The binder covers a largely helical surface of a CdiI immunity protein domain-containing protein from Pseudomonadota. Aromatic side chains lie among many acidic ones there, in the helices and in the adjoining loops.

Target sequence: MSEILEYFFDAYFHQDWREDYASSFKAVEDFAKFESIESKAKLVGALNDLLKKEDLPQNTINKLGGNFKPESEGMEVREWIIRVLEILCR

Starting nanobody (VHH): QVQLVESGGGLVQPGGSLRLSCAASGFTSRYANMGWFRQDPGKEREFVAALFAYEQTTAYADSVKGRFTISRDNAKNTLYLQMNNPKPEDTAVYYCARLRPPFPVLTVESARYWGQGTQVTVSS

Here is the predicted structure of the unmutated complex.
């Protein structure tokens, strides 16, 4: 697992993260706003690497160590990743 | 359930040294952002030191810079505060905390999970 993915999901999607954020995208917005340019670039790269995989099971995000799964917000995993990348790359 | 247990507090002479430990459980990430805070009776908790594990950077309150060092042993899941050259004004209950985003805002609101604290008394 990518070190930046491990950090991102652990720090932003800890066991009580819904007390801090109304949606996963609010957590991503804070990452994009407050983390270093280097860390943001690493997260973008790691997420693009996931999108390159021929097989990307729906539970891919669920396994990354955070307390979040895209289906809890009504999304397929690829759709969620694309939306996250849109936020990170603005 | 996150648990943070501080130890190593006690009485220390000015100019001596003391090392505080914080044993963490209920999370296993080597990239957890953590910090130390302290509180005098009747006052608000104040920031002392933070370790930003992914970036491998640290931050310190001006009052402790050059005297205190934050560090972590990932194998033991333990955070440390090395207190060198303590002064009477460093007397306080010291709290370990796991920090929450956004980083690096370093106030009491930066902490999501707290330990129960350990007393440090610097004799005059």
């Amino acid at each position: 697992m990518s070190e930046i993915l491990e950090y991102f999901f652990d720090a932003y999607f800890h066991q009580d993260w819904r007390e801090d954020y109304a949606s996963s995208f609010k957590a991503v917005e804070d990452f994009a706003k407050f983390e270093s340019i280097e860390s943001k670039a690493k997260l973008v790269g790691a997420l693009n690497d996931l999108l390159k995989k021929e097989d990307l099971p729906q539970n891919t995000i669920n396994k990354l160590g955070g307390n979040f799964k895209p289906e809890s917000e009504g999304m397929e995993v690829r759709e969620w990743i694309i939306r996250v990348l849109e936020i990170l790359c603005r | 359930q996150v648990q943070l247990v501080e130890s190593g507090g006690g009485l220390v002479q000015p100019g001596g040294s003391l090392r505080l430990s914080c044993a963490a459980s209920g999370f296993t990430s080597r990239y957890a952002n953590m910090g130390w805070f302290r509180q005098d009776p009747g006052k608000e908790r104040e920031f002392v030191a933070a370790l930003f594990a992914y970036e491998q950077t640290t931050a310190y309150a001006d009052s402790v810079k050059g005297r205190f060092t934050i560090s972590r042993d990932n194998a033991k899941n333990t955070l440390y505060l090395q207190m060198n050259n303590p002064k009477p004004e460093d007397t306080a209950v010291y709290y370990c905390a796991r920090l929450r985003p956004p980083f690096p805002v370093l106030t009491v609101e930066s902490a999501r999970y707290w330990g129960q604290g350990t007393q440090v008394t610097v004799s005059s």

Residues are numbered sequentially along each chain, not by an antibody scheme. None of these binders has been made or tested, so every structure and outcome is a prediction. Each round applies script-chosen changes to the template, the best design so far, and is compared with it.

## Round 1: R30P/Y54F

Q: The binder's R30, in CDR1, forms a salt bridge with target E6, and its Y54, in CDR2, rests against target E3, I4 and Y7. What does R30P/Y54F do?

A: It brings a predicted loss. F54 keeps the same neighbours, but P30 makes no lasting contact. Removing a positive charge beside an acidic helix may be the cost, though the two changes are not tested separately.

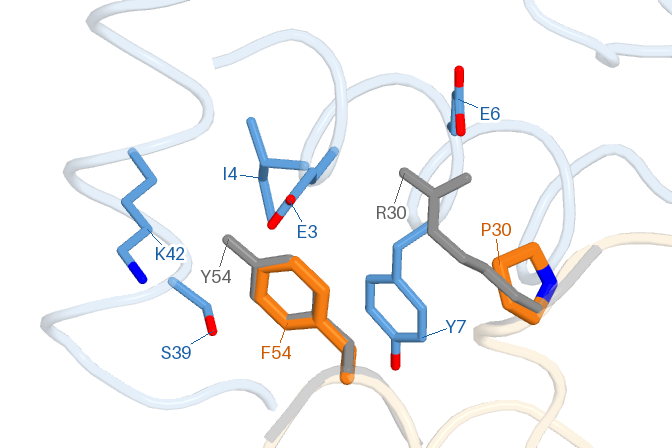
R30P/Y54F near target E3, I4, E6 and Y7, with old side chains gray, new ones orange and target residues blue. Dashes in these pictures mark polar contacts in a single prediction; only those that persist from model to model count as bonds in the text.

## Round 2: N33A/Y54F

Q: In CDR1, the binder's N33 hydrogen-bonds to target Y7, which binder Y54 also touches. How does N33A/Y54F fare?

A: The predicted loss is large. F54 holds its contacts, but alanine cannot supply the hydrogen bond. In CDR3, P101 trades target Y21 for A11, and F103 leaves target A11 and Y12. N33 may help position the whole binder.

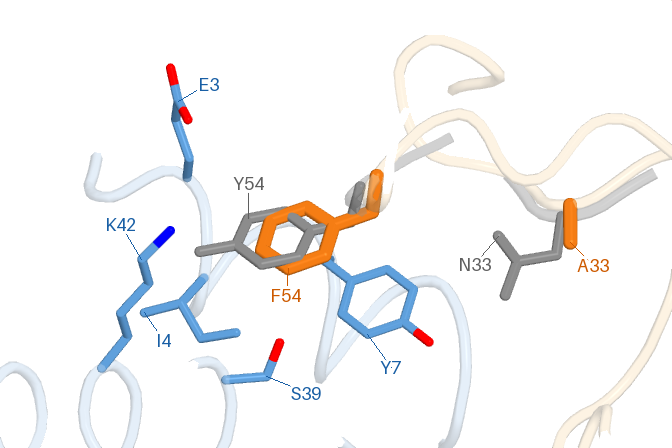
N33A/Y54F with target E3, I4, Y7, S39 and K42.

## Round 3: Y54S/R112Y

Q: Binder Y54 covers part of the target's first helix, while R112 in CDR3 touches target H14 and forms salt bridges with E19 and D20. What follows from Y54S/R112Y?

A: A large predicted loss follows. The binder cannot be placed reliably, so there are no new contacts to read. Giving up both a broad ring and a well-matched charge plausibly removes too much support.

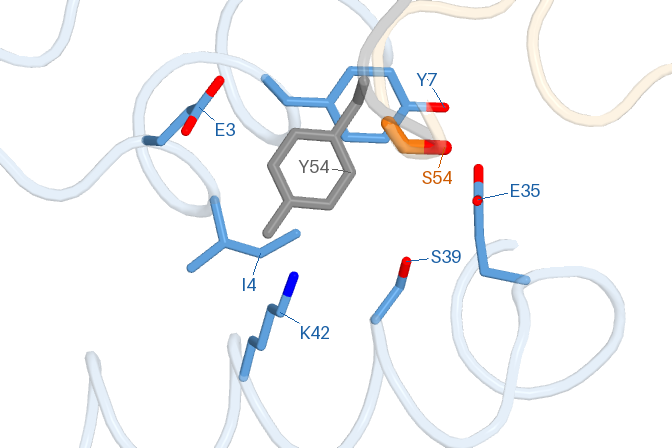
Y54S with target E3, I4, Y7, E35, S39 and K42.

## Round 4: E55Q/F103L

Q: The binder's E55, in CDR2, hydrogen-bonds to target S36 and S39 but sits near the like charge of target E35. Its F103 lies against target A11 and Y12. What about E55Q/F103L?

A: The pair gives a predicted loss. Q55 bonds to target Y7 and E35 instead of the serines, binder N33 loses its bond to Y7, and L103 has no steady partner. Relief from repulsion apparently does not repay these losses.

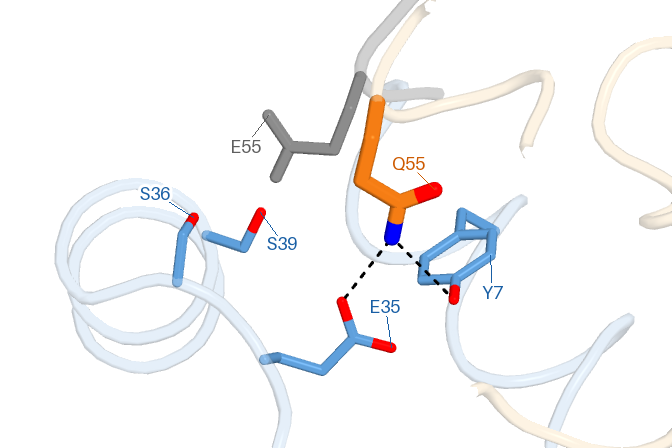
E55Q with target Y7, E35, S36 and S39.

## Round 5: R98S/Y113K

Q: In CDR3, R98 binds target D10 through a salt bridge and a hydrogen bond to its backbone. Binder Y113 hydrogen-bonds to target H14 and D16 and touches Q15. How much does R98S/Y113K matter?

A: Predicted binding is about unchanged, and the template stays. S98 loses contact, K113 only grazes target D16, and binder R112 loses both salt bridges, while P104 reaches target F34. The contacts do not explain why so much can go at so little cost.

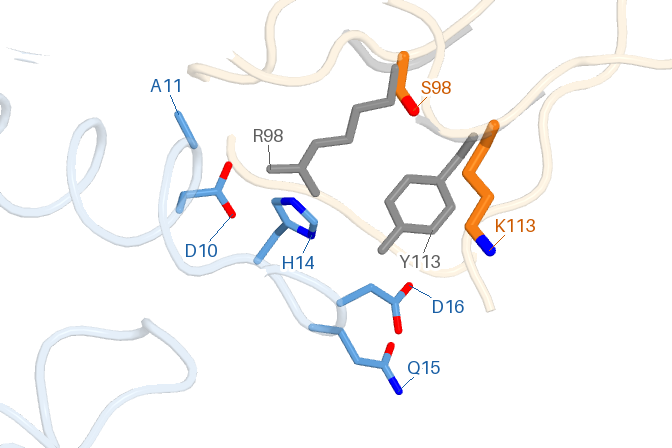
R98S/Y113K with target D10, A11, H14, Q15 and D16.

## Round 6: Y31F

Q: The binder's Y31, in CDR1, lies against target E3, E6 and Y7 and hydrogen-bonds to E3. What happens when Y31F removes its hydroxyl?

A: This is a predicted gain, and F31 enters the template. The ring keeps all three neighbours, and binder R30 now leans on target E3. The ring seems to do the useful work, while the hydroxyl's bond may not have repaid the cost of shedding water.

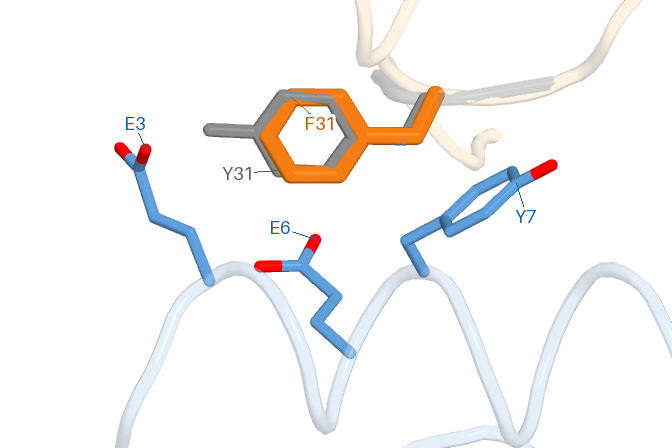
Y31F with target E3, E6 and Y7.

## Round 7: A53G/P104T

Q: Neither A53 in CDR2 nor P104 in CDR3 touches the target steadily. Where does A53G/P104T lead?

A: It leads to a predicted loss. G53 brushes target Y7 and E35, T104 meets target F34, and binder Y54 reaches target K42. However, the binder's N33, P101 and F103 lose their holds on target Y7, Y21 and Y12, respectively. Replacing a rigid proline may loosen CDR3.

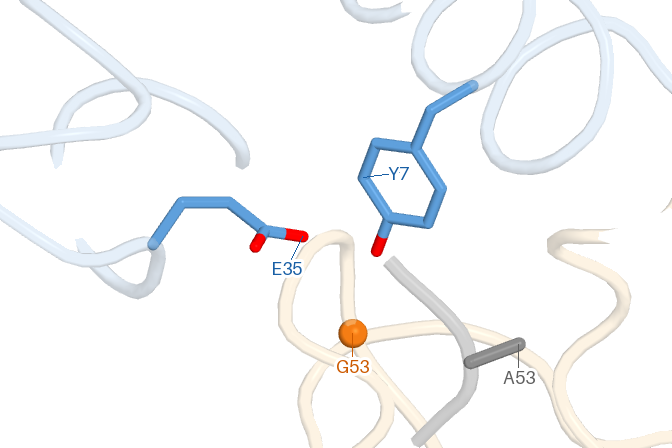
A53G near target Y7 and E35, with the old binder laid onto the new pose.

## Round 8: F52V/Y54F

Q: In CDR2, F52 has no steady target partner, while Y54 lies on target E3, I4 and Y7. What is the effect of F52V/Y54F?

A: On this template, the result is a large predicted loss. V52 makes no steady contact, and F54 adds target K42. Binder R30 stops leaning on target E3, and P101 trades target Y21 for A11. These modest shifts do not account for the size of the loss.

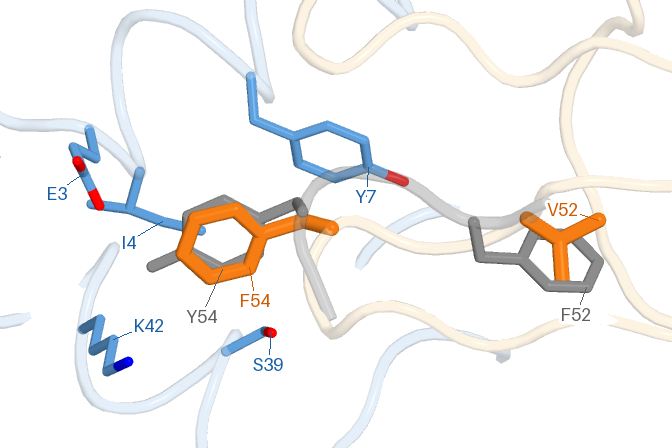
F52V/Y54F with target E3, I4, Y7, S39 and K42.

## Round 9: S29Y/F31L

Q: In CDR1, S29 hydrogen-bonds to target D10, and F31 spans target E3, E6 and Y7. How does S29Y/F31L compare?

A: It comes out as a predicted loss. Y29 finds no partner, and L31 touches target E6 and D10 but leaves E3 and Y7. Binder R30 also loses a salt bridge with target E3. Leucine probably covers this helix less well than a flat ring, although Y29 may share the blame.

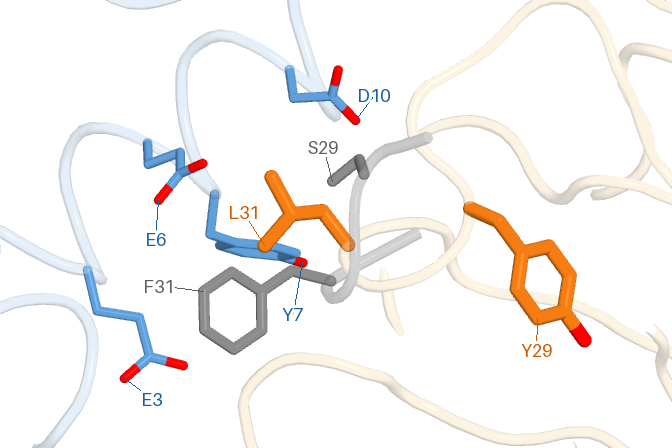
S29Y/F31L with target E3, E6, Y7 and D10.

## Round 10: A53G/R100F

Q: Binder A53 has no steady contact, and R100 in CDR3 forms a salt bridge with target D20. What does A53G/R100F bring?

A: It brings a predicted gain, and both changes join the template. F100 settles on target A11 and H14, and G53 brushes Y7 and E35. Binder Y54 adds contact with target S39 and a backbone hydrogen bond to E35, while binder S29 leaves target D10.

The new ring may bury more surface, and glycine may let CDR2 approach more closely. Since A53G also featured in round 7's loss, its value is uncertain.

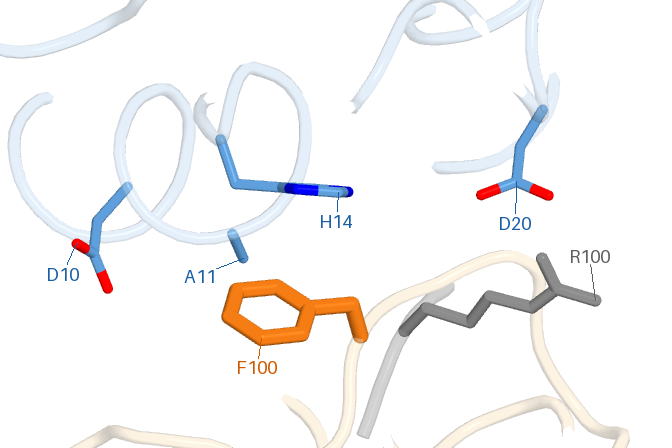
R100F with target D10, A11, H14 and D20.

## Round 11: F52V/Y54F

Q: Binder F52 still lacks a steady partner. Y54 now touches target E3, I4, Y7, S39 and K42, and its backbone bonds to E35. What does F52V/Y54F do here?

A: This time there is a predicted gain, and both changes are kept. V52 shows no steady contact, and F54 retains everything except target K42, so the contacts offer little explanation. Only A53G/R100F separates this template from that of round 8. Perhaps the neighbouring glycine lets CDR2 accommodate the pair differently.

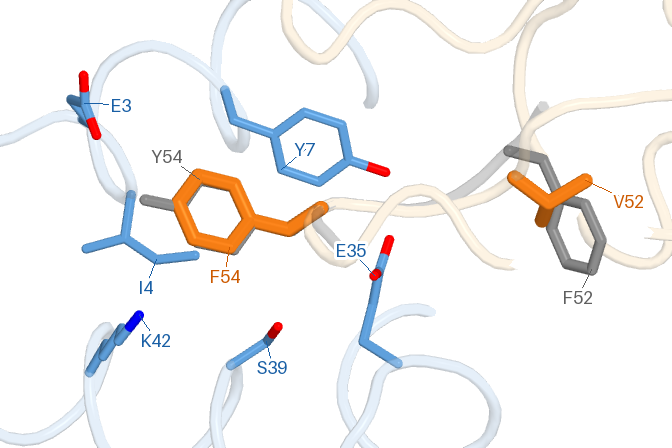
F52V/Y54F with target E3, I4, Y7, E35, S39 and K42.

## Round 12: Q56G/F100D

Q: Q56 in CDR2 makes no steady contact, while binder F100 covers target A11 and H14. What comes of Q56G/F100D?

A: The design suffers a large predicted loss. G56 has no partner, and D100 keeps only target H14. Binder F54 gains a backbone bond to target Y7, but F31 leaves target E6. Aspartate likely fits poorly because it offers little nonpolar surface and brings negative charge to an acidic region, though the glycine may also contribute.

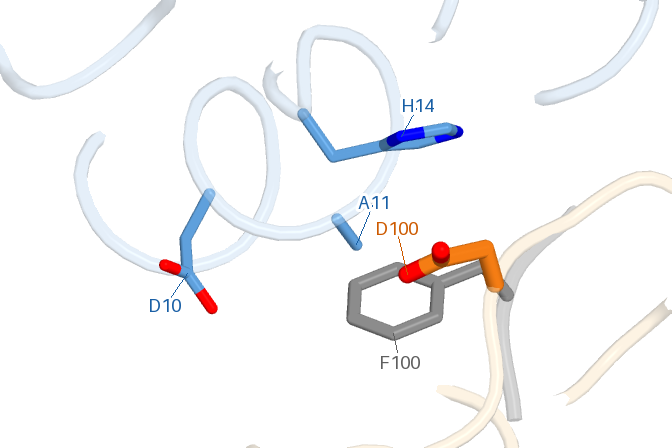
F100D with target D10, A11 and H14.

## Round 13: E55D/L106I

Q: Binder E55 now hydrogen-bonds only to target S39, and L106 in CDR3 has no steady contact. What is the outcome of E55D/L106I?

A: A predicted gain carries both changes into the template. D55 bonds to target S36 as well as S39, while I106 makes no steady contact. The shorter acid may fit the serines better, but an indirect effect of I106 cannot be excluded.

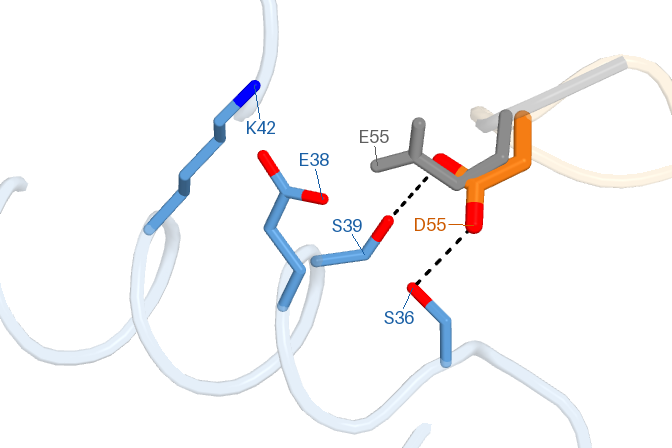
E55D with target S36, E38, S39 and K42.

## Round 14: F54L/P101E

Q: Binder F54 touches target E3, I4, Y7 and S39, with a backbone bond to E35. P101 in CDR3 rests on target A11 and Y12. How does F54L/P101E turn out?

A: It ends in a large predicted loss. L54 loses target S39 and E35, and binder D55 loses S39 too. E101 hydrogen-bonds to target H14 and the A11 backbone and touches Y12, D20 and Y21, but it puts its charge beside that of D20. Repulsion and a poorer CDR2 fit could both outweigh the added contacts.

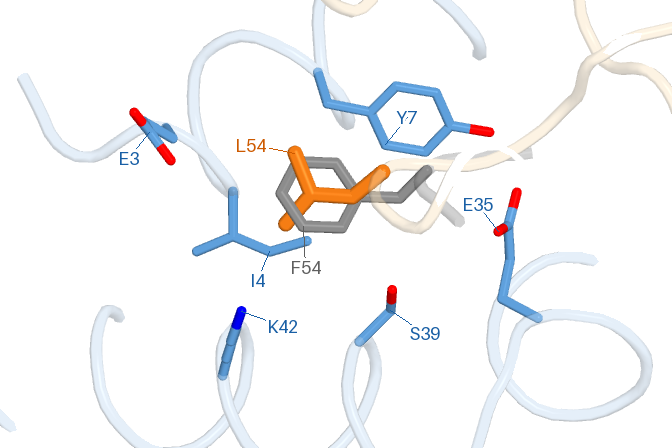
F54L with target E3, I4, Y7, E35, S39 and K42.

## Round 15: F54I

Q: Binder F54 links the target's first helix with E35 and S39. What does F54I do alone?

A: This single change causes a large predicted loss. I54 still touches target E3, I4 and Y7 but loses S39 and E35. Binder D55 loses both serine bonds, and V52 loses a contact it has acquired with target F34. Hydrophobicity alone seems insufficient: an aromatic ring probably seats the whole loop.

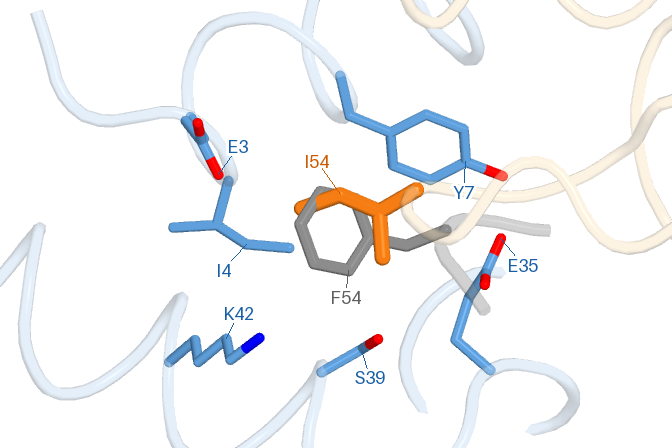
F54I with target E3, I4, Y7, E35, S39 and K42.

## Round 16: P102T/F103V

Q: In CDR3, P102 now lies against target D20 and Y21, and F103 against target F34. What does P102T/F103V yield?

A: Another large predicted loss results. Neither new residue holds a contact, and binder V52 leaves target F34. The proline's rigidity and the ring's reach may both be needed to fill this patch.

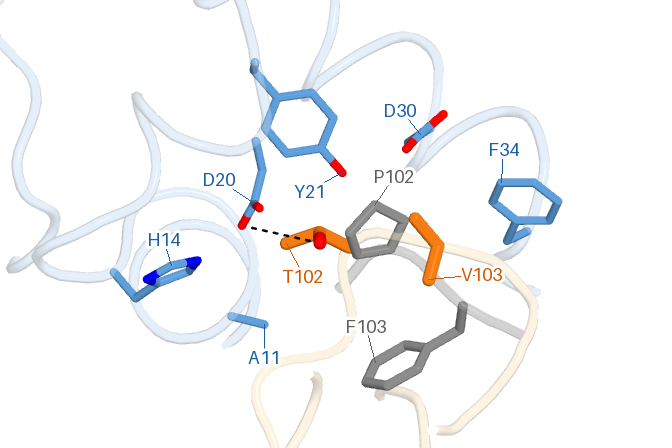
P102T/F103V with target A11, H14, D20, Y21, D30 and F34.

## What the predictions favor

The best design comes from round 13. It carries Y31F/F52V/A53G/Y54F/E55D/R100F/L106I and shows a large predicted gain over the start, with a confidently modelled interface.

Final sequence: QVQLVESGGGLVQPGGSLRLSCAASGFTSRFANMGWFRQDPGKEREFVAALVGFDQTTAYADSVKGRFTISRDNAKNTLYLQMNNPKPEDTAVYYCARLFPPFPVITVESARYWGQGTQVTVSS

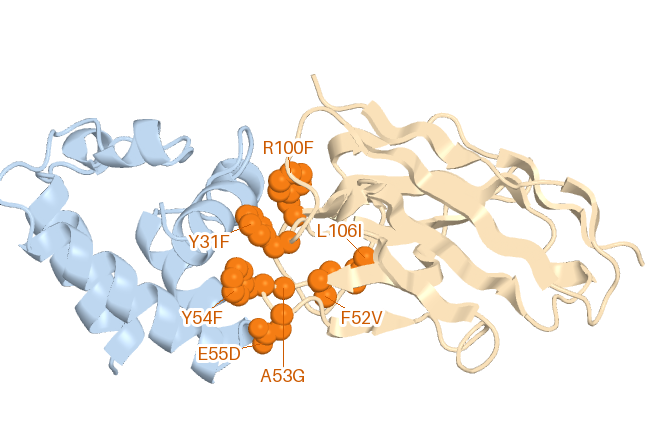
The final complex, with the target pale blue, the binder pale orange and side chains that differ from the start as orange spheres.

The predictions favor aromatic rings at binder positions 31 and 54 over the target's first helix, with N33 bonding to target Y7 and a short acid at 55 meeting target S36 and S39. Single changes support phenylalanine over tyrosine at 31 and over isoleucine at 54. The other preferences rest on paired changes, and V52/F54 is favored only with G53/F100 present.

In CDR3, they favor a ring at 100 against target A11 and H14, followed by the proline and phenylalanine stretch from 101 to 104, which covers target A11, Y12, Y21 and F34. Binder arginines 30, 98 and 112 pair with target acids, though R98 can be replaced alongside Y113 with little predicted effect.

They argue against small or aliphatic replacements for the rings at 31, 54 and 103, against removing the CDR3 prolines, and against acids at 100 or 101, close to the target's own negative charges.